# Fitting a minibinder to a bacterial nucleic-acid-binding protein

A lone tyrosine supplies the only aromatic ring at this site on a bacterial nucleic-acid-binding protein. It belongs to a hydrophobic patch bordered by charged residues, which faces a helical, 91-residue minibinder.

Target sequence: MTGIDTNVLVRYITRDHPEQYKAAKRHLESNCTQEDPGYVNVIVLCELAWVLTTAYDAASEEVARVIDQLLRTRQLQIQCRDQVRSALAEHRDSRAGFPDCLIGHLNREEGAGETVTFDQDAAQMGRWRELEW

Starting binder: SGYKRFQREMRRFVRWLRRNGKSTRFASFAQLMSYVARFFAEEGVPTEEELEQEEEDEEEDAIIDAIMRSLPISEPFQVKRAFRAARAAAA

In silico complex, binder last:
């Protein structure tokens, strides 16, 4: 089992570096199998969403399509897969970014009653609260 | 954001397609990219002031979204890269 870094996924998705895309494609499509999967953790998923949005001009729905594709890729093992699926659904139903949605679902899984924030968009999600200052 | 800027640039491209009698449904990705290249060759890259003066239009934004959703997952990023490259060359 190999861990997959954010930049491998970026090259695979955006194809902005032909040689690195070729290497990423070979690794993700041939070297990774259901019996020996690539591992994607929640840090990588959040960084991927942020990089696509800030450096690659991704629309909210384009980030959602990328996360959905990763969840459907059978040779990839996704950390906290159930919470990632819930965060994706919330991201599609709200103005909140995918990383914020995932933070909230991970916190709830650990028993947090709410997540506090200074971000007005994030505060619109259920079980989030805007801190006053 | 970066996507809002891309939307403004893409709206100018959609308007160019309409003025030139071109469909917003492309026969291939190569045709789309060919039209993007022609658009920049004919119209150049807008200034920041020209982009800020572009009025929003819900029908055109729906067309932009339909174009982008119709593409395989990696191709939207290639389109955006072409717009960024044109902007960088003009600077």
């Amino acid at each position: 089992m190999t861990g997959i870094d954010t930049n491998v996924l970026v090259r695979y998705i955006t194809r902005d570096h032909p040689e690195q895309y070729k290497a990423a494609k070979r690794h993700l499509e041939s070297n990774c199998t259901q019996e020996d999967p690539g591992y994607v953790n929640v840090i990588v998923l959040c960084e991927l969403a942020w990089v696509l949005t800030t450096a690659y001009d991704a629309a909210s729905e384009e980030v959602a399509r990328v996360i959905d594709q990763l969840l459907r890729t059978r040779q990839l093992q996704i950390q906290c897969r159930d919470q990632v699926r819930s965060a994706l659904a919330e991201h599609r139903d709200s103005r909140a970014g995918f990383p914020d949605c995932l933070i909230g679902h991970l916190n709830r899984e650990e028993g947090a009653g709410e997540t506090v924030t200074f971000d007005q968009d994030a505060a619109q999600m259920g079980r989030w609260r805007e801190l006053e200052w | 954001s970066g996507y809002k800027r891309f939307q403004r640039e893409m709206r100018r491209f959609v308007r160019w397609l309409r003025r030139n009698g071109k469909s917003t449904r492309f026969a291939s990705f190569a045709q789309l990219m060919s039209y993007v290249a022609r658009f920049f060759a004919e119209e150049g890259v807008p200034t920041e002031e020209e982009l800020e003066q572009e009025e929003e239009d819900e029908e055109e934004d729906a067309i932009i979204d339909a174009i982008m959703r119709s593409l395989p997952i990696s191709e939207p990023f290639q389109v955006k890269r072409a717009f960024r490259a044109a902007r960088a060359a003009a600077a």

None of these binders has been made or assayed; structures and binding effects alike are computed. Each design mutates the incumbent, meaning the best binder so far. Residues belong to the binder unless marked as the target's.

## Helix 4, helix 5 and their supports

Design 1, p.Met68Ala, shortens a helix 4 methionine that grazes target Glu62 and Arg65. Does it reduce binding?

Prediction: Yes, sharply. No reliable binding arrangement emerges. Such light contacts hardly explain the loss; perhaps methionine supports the binder's own fold.

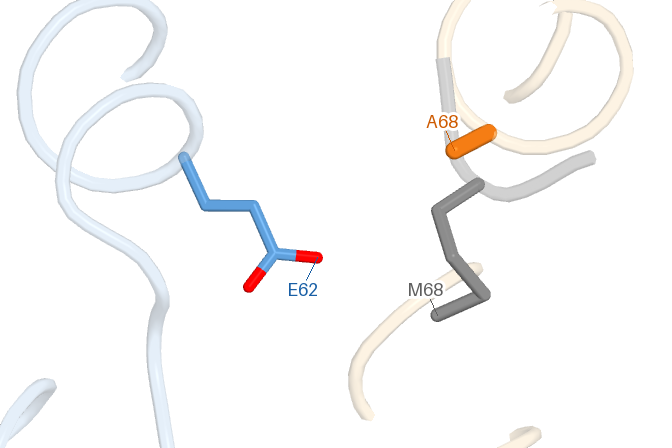
The p.Met68Ala site beside target Glu62, with the old side chain gray, the new one orange and the target blue. Only one of the repeated predictions is pictured each time, with dashes for its possible hydrogen bonds; only those that persist from model to model count as bonds in the text.

Design 2 is p.Lys80Arg/p.Arg84Gln, in helix 5. Lys80 rests against target Asp57, hydrogen-bonds to its backbone and forms a salt bridge with target Glu62. Arg84 pairs with that same aspartate. Is this a stronger or weaker candidate?

Prediction: Much weaker, it seems, with no convincing placement. Disturbed charge pairing could be responsible, through either mutation.

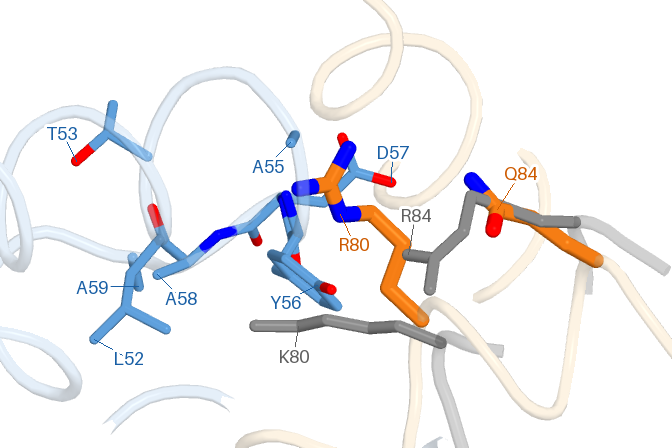
The p.Lys80Arg/p.Arg84Gln mutations overlaid on the earlier pose, near target Tyr56, Asp57 and Ala58.

Design 3 is p.Leu71Arg/p.Ser74Thr. Loop residue Leu71 makes a backbone hydrogen bond to target Arg65, while Ser74 in helix 5 touches and hydrogen-bonds to target Arg15. Has binding improved over the incumbent?

Prediction: No, it has declined steeply, and the docking is uncertain. A new charge in the loop or a branched residue in the helix might be at fault.

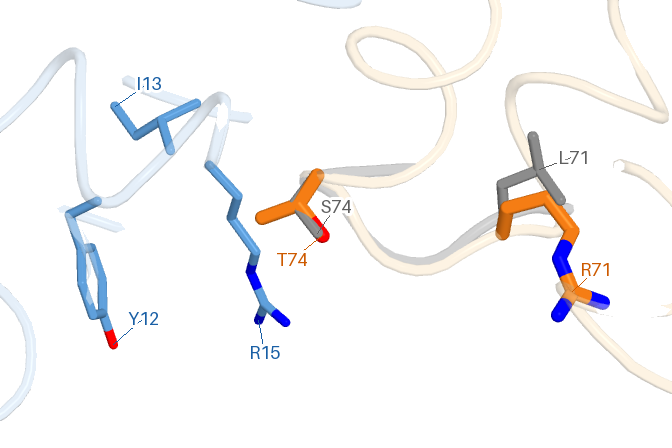
The p.Leu71Arg/p.Ser74Thr mutations with target Tyr12, Ile13 and Arg15.

Design 4, p.Tyr35His/p.Arg84Lys, changes a helix 2 tyrosine lacking steady target contact and the arginine paired with target Asp57. Does it improve, impair or maintain binding?

Prediction: Likely maintains, so neither mutation is kept. His35 likewise makes no lasting contact, and Lys84 preserves the salt bridge, suggesting that either positive side chain serves.

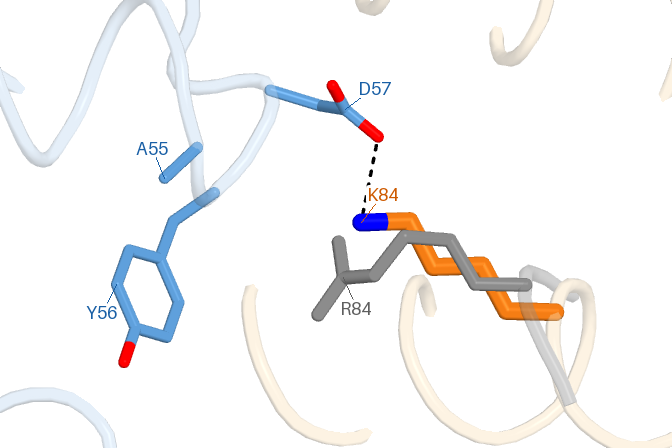
The p.Arg84Lys site with target Ala55, Tyr56 and Asp57.

Design 5, p.Gln78Tyr, replaces a helix 5 glutamine that brushes target Thr14 and Arg15. Would ordering it give you a better binder?

Prediction: No, a far worse one, without a well-defined complex. A rigid ring may be too bulky at this edge.

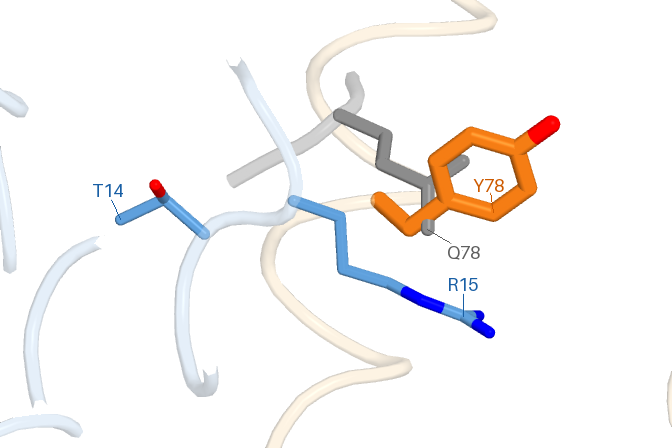
The p.Gln78Tyr site with target Thr14 and Arg15.

## The acidic rim and an outlying loop

Design 6 is p.Arg69Tyr/p.Lys80Glu. Arg69 in helix 4 lies against target Glu61 in a salt bridge, while Lys80 engages target Asp57 and Glu62. Is binding headed for an improvement or a regression?

Prediction: A large regression. The binder finds no clear position, plausibly because two positive charges facing acidic residues disappear.

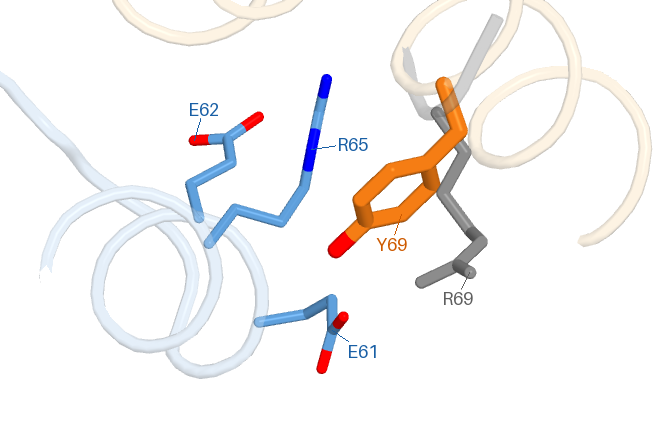
The p.Arg69Tyr mutation overlaid on the earlier pose, near target Glu61, Glu62 and Arg65.

Design 7, p.Pro46Ala, changes a loop proline with no persistent target contact. Does it reduce binding?

Prediction: No, binding holds, and the incumbent stays. Alanine also remains clear of the interface, so proline's rigidity appears dispensable here.

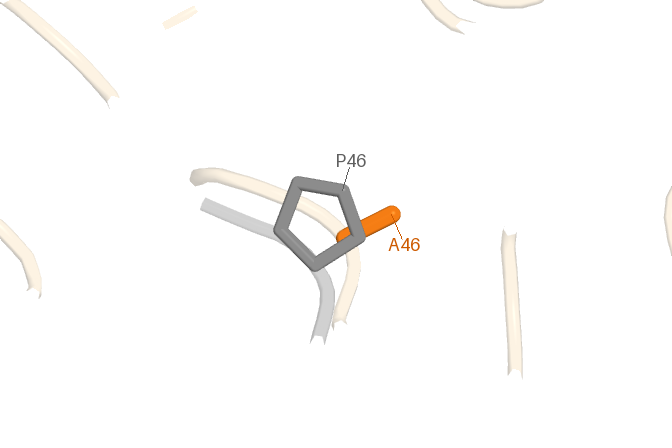
The p.Pro46Ala site, with no target residue near enough to draw.

Design 8, p.Arg69Glu, reverses the charge paired with target Glu61. Is this candidate stronger or weaker?

Prediction: Far weaker, it seems, with no trustworthy docking. Repulsion between glutamates probably replaces an attraction.

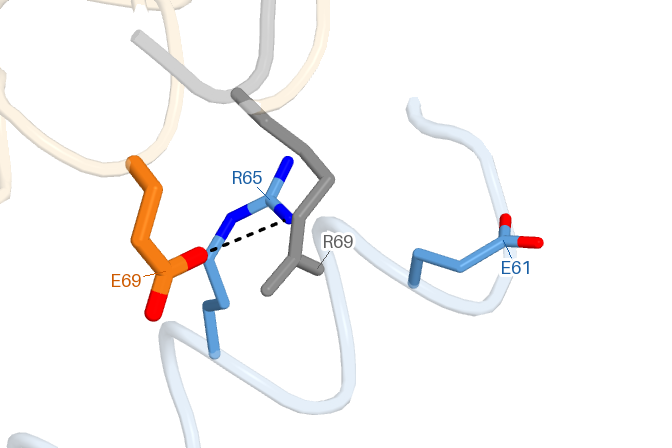
The p.Arg69Glu site with target Glu61 and Arg65.

## The hydrophobic patch and its border

Design 9 is p.Ile73Thr/p.Arg84Lys. Ile73 in helix 5 nestles against target Arg65, Val66 and Gln69; Arg84 pairs with target Asp57. Has binding improved?

Prediction: No, it has declined greatly, leaving the placement unresolved. Since design 4 tolerates Lys84, suspicion falls on the smaller, polar threonine, though it is never tried alone.

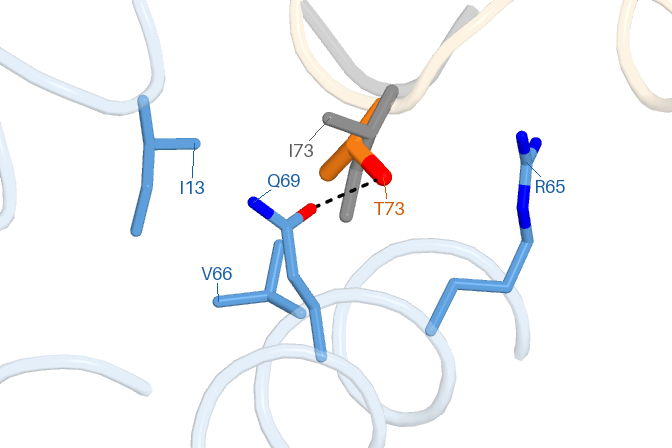
The p.Ile73Thr site with target Ile13, Arg65, Val66 and Gln69.

Design 10, p.Lys80Glu, changes only the lysine linking the target's Asp57 backbone and Glu62 side chain. Would you expect it to improve, impair or maintain binding?

Prediction: Likely impairs, severely. No dependable complex forms. Glutamate cannot donate lysine's hydrogen bond and presumably repels both acidic neighbors.

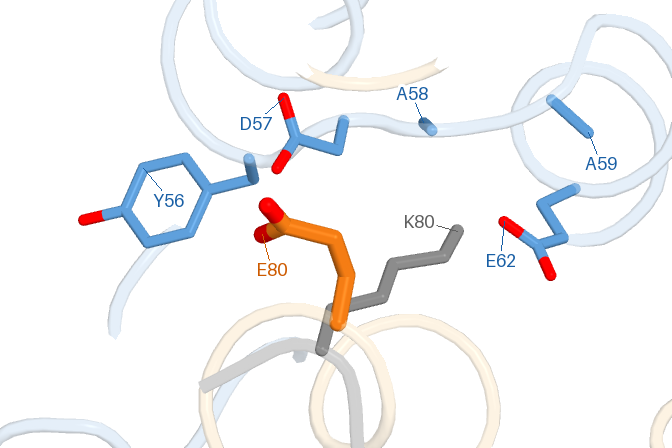
The p.Lys80Glu mutation overlaid on the earlier pose, near target Asp57 and Glu62.

Design 11 is p.Tyr3Arg/p.Lys80Arg. Tyr3 in helix 1 leans on target Ala58 and Ala59, and Lys80 spans target Asp57 and Glu62. Would ordering this get you a better binder?

Prediction: No, a worse one. Arg3 touches target Asp57 and Ala59, and Arg80 retains lysine's interactions. Pro76 and Phe77 even gain packing against target Glu62 and Val66, respectively, so the contacts do not explain the decline.

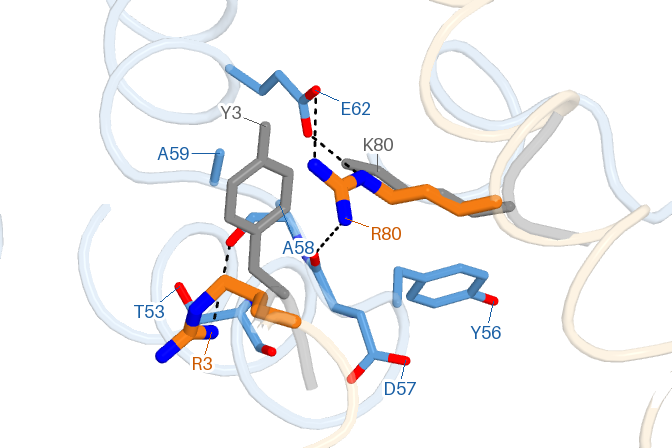
The p.Tyr3Arg/p.Lys80Arg mutations with target Asp57, Ala58, Ala59 and Glu62.

Design 12, p.Phe77Tyr/p.Lys80Pro, changes that same bridging lysine and a helix 5 phenylalanine seated among target Ile13, Thr14, Leu52, Tyr56 and Ala58. Is it an improvement or a regression?

Prediction: A major regression, with no settled binding mode. Proline may distort the helix while removing lysine's bonds, and tyrosine may bury an unpaired hydroxyl.

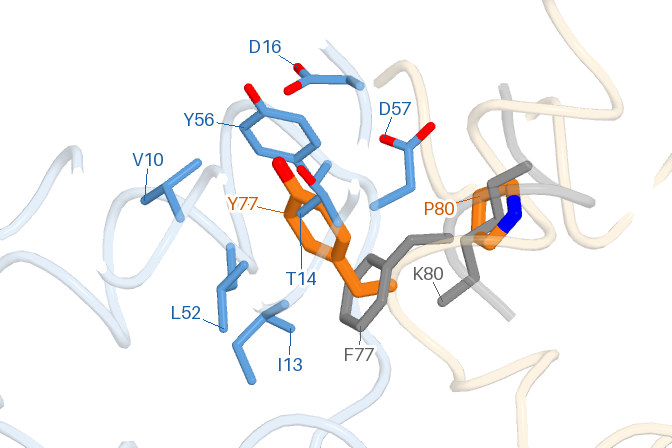
The p.Phe77Tyr/p.Lys80Pro mutations overlaid on the earlier pose, near target Ile13, Leu52, Tyr56 and Asp57.

Design 13 is p.Pro76Val/p.Arg84Lys. Pro76 in helix 5 only skims target Glu62 and Arg65, while Arg84 pairs with target Asp57. Does this reduce binding?

Prediction: No, it increases it, and both mutations enter the new incumbent. Val76 presses against target Glu62. Lys84 keeps the salt bridge and adds a hydrogen bond to the backbone of target Ala55. Meanwhile, Ile73 trades target Gln69 for Glu62, and Ser74 loses its hydrogen bond to target Arg15. Replacing proline may let the helix seat better, although neither mutation is isolated.

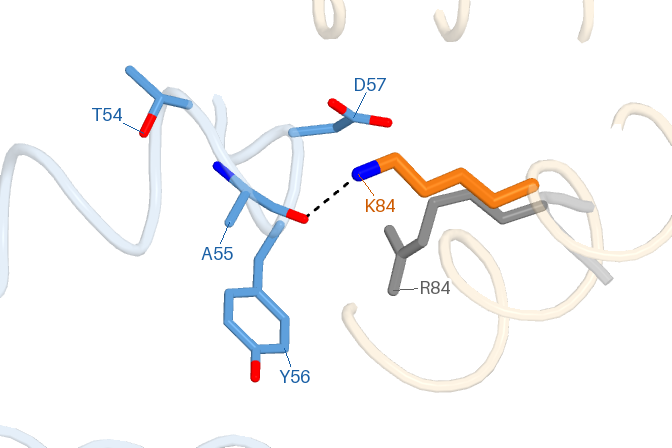
The p.Arg84Lys site with target Thr54, Ala55, Tyr56 and Asp57.

Design 14, p.Met68Arg/p.Phe77Trp, alters the methionine grazing target Glu62 and Arg65 and the ring in the hydrophobic patch. Is it a stronger or weaker candidate?

Prediction: Much weaker, it seems, and its position is indeterminate. Tryptophan may overfill the patch, or Arg68 may sit poorly beside the positive target Arg65.

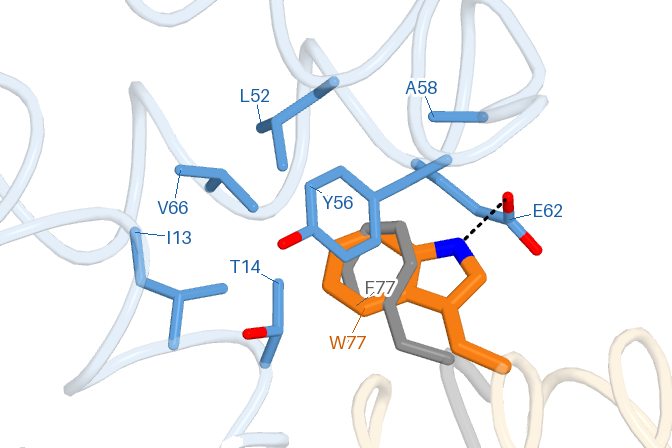
The p.Phe77Trp site with target Ile13, Leu52, Tyr56 and Val66.

Design 15 is p.Arg69Tyr/p.Arg81Tyr. In this incumbent, Arg69 merely brushes target Arg65. Arg81 in helix 5 hydrogen-bonds to the target's Thr14 backbone and lies against its Asp16. Has binding improved?

Prediction: No, it has declined sharply. Tyr69 meets target Asp68, but Tyr81 scarcely reaches target Thr14. Losing the Arg81 interactions is one plausible cause.

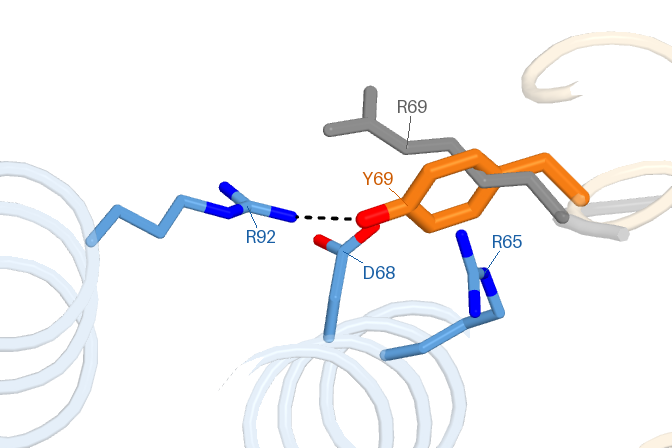
The p.Arg69Tyr site, with the old binder overlaid on the new pose, near target Arg65, Asp68 and Arg92.

Design 16, p.Phe77Gly, removes the ring touching target Ile13, Thr14, Leu52, Tyr56 and Ala58. Does it improve, impair or maintain binding?

Prediction: Likely impairs, heavily, with no credible docking. Glycine probably leaves the patch unfilled and may loosen the helix too.

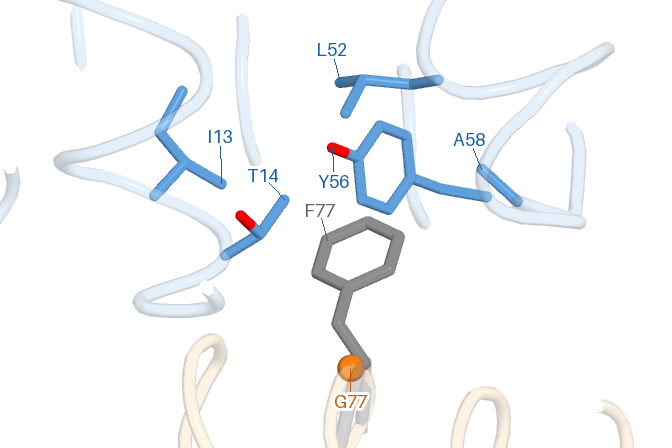
The p.Phe77Gly mutation overlaid on the earlier pose, near target Ile13, Leu52 and Tyr56.

## The flanking contacts and helix 1

Design 17 is p.Met68Ile/p.Lys80Arg. Met68 lightly touches target Glu62 and Arg65; Lys80 still links target Asp57 and Glu62. Would this be a better binder to order?

Prediction: No, a worse one. Ile68 makes a backbone hydrogen bond to target Arg65. Arg80 keeps the packing and salt bridge but loses the hydrogen bond, and Val76 no longer presses on target Glu62. Arginine may fit less well than lysine, although it only ever appears alongside another mutation.

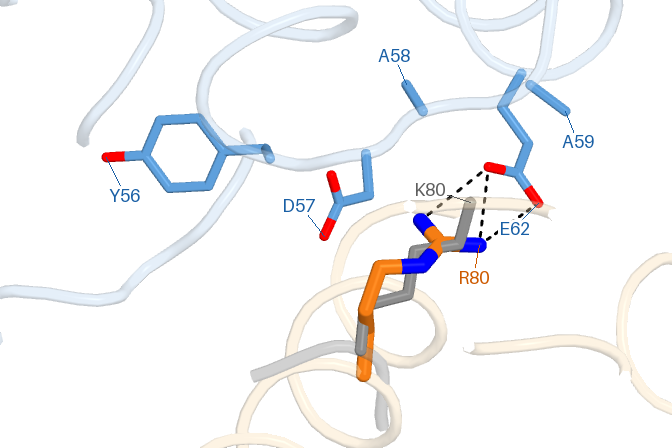
The p.Lys80Arg site with target Tyr56, Asp57 and Glu62.

Design 18, p.Tyr3Gln, replaces the helix 1 tyrosine, which now rests on target Ala59 alone. Is it an improvement or a regression?

Prediction: An improvement, and it becomes the incumbent. Gln3 touches the same alanine, so the contacts offer no explanation. A slimmer, neutral side chain may simply suit this edge.

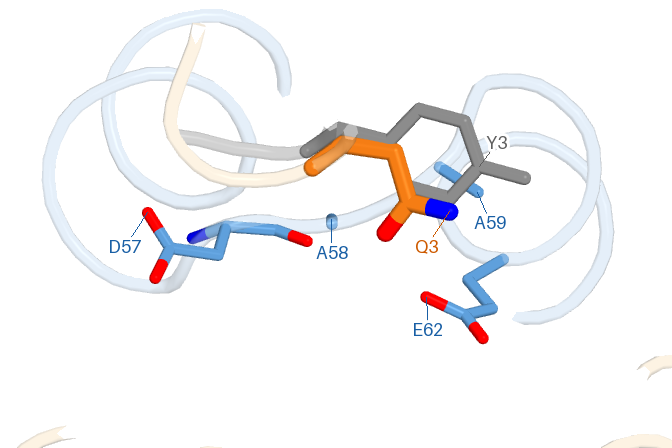
The p.Tyr3Gln site with target Asp57, Ala58, Ala59 and Glu62.

Design 19, p.Gln3Lys/p.Arg81Leu, changes the glutamine on target Ala59 and the arginine engaging target Thr14 and Asp16. Does it reduce binding?

Prediction: Yes, it does. Lys3 touches target Ala58 and Ala59, while Leu81 meets target Asp16 and Tyr56 without arginine's hydrogen bond. A salt bridge between Arg87 and target Asp57 also disappears. These polar losses may outweigh the added packing.

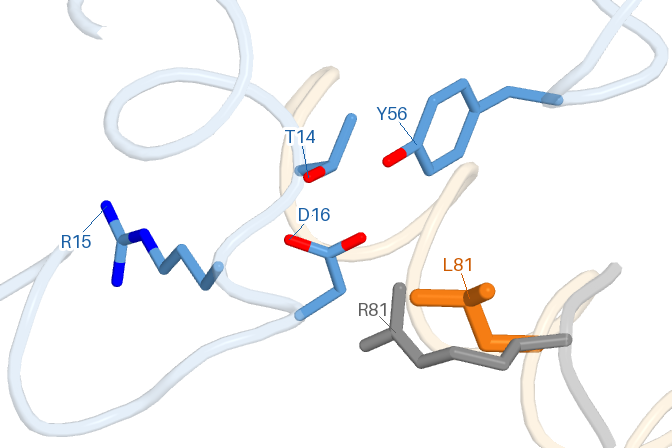
The p.Arg81Leu site with target Thr14, Arg15, Asp16 and Tyr56.

## The whole interface

The best binder overall is design 18, carrying p.Tyr3Gln/p.Pro76Val/p.Arg84Lys. It is predicted to bind far better than the starting binder, with a confidently modelled interface.

Final binder: SGQKRFQREMRRFVRWLRRNGKSTRFASFAQLMSYVARFFAEEGVPTEEELEQEEEDEEEDAIIDAIMRSLPISEVFQVKRAFKAARAAAA

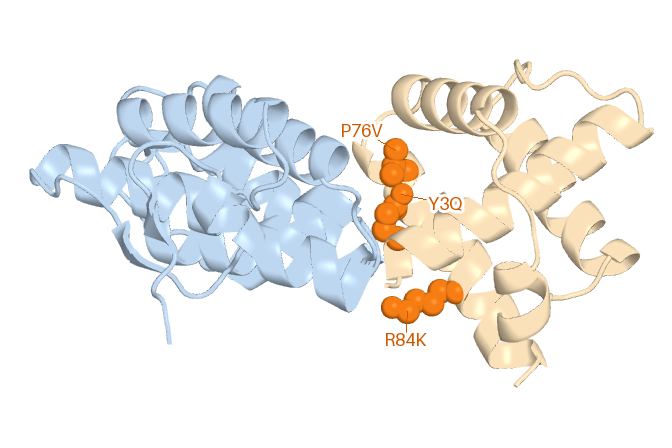
The final complex, with the target pale blue, the binder pale orange and the p.Tyr3Gln/p.Pro76Val/p.Arg84Lys side chains as orange spheres.

The predictions favor an interface carried by helix 5. Phe77 fills the patch beside target Tyr56, supported by aliphatic side chains at 73 and 76. Around them, positive residues engage both acids and exposed backbone: Lys80 reaches target Asp57 and Glu62, Arg81 target Thr14, Lys84 target Ala55, and Arg87 target Asp57. At the edges, the predictions favor glutamine at 3 and keeping Met68, Arg69 and Gln78, even where contact is light.

They argue against acidic residues at 69 or 80, alanine at 68, glycine at 77 and tyrosine at 78. More tentatively, because the evidence comes from paired mutations, they also discourage a larger ring at 77, a polar residue at 73, arginine or proline at 80, and uncharged replacements at 81.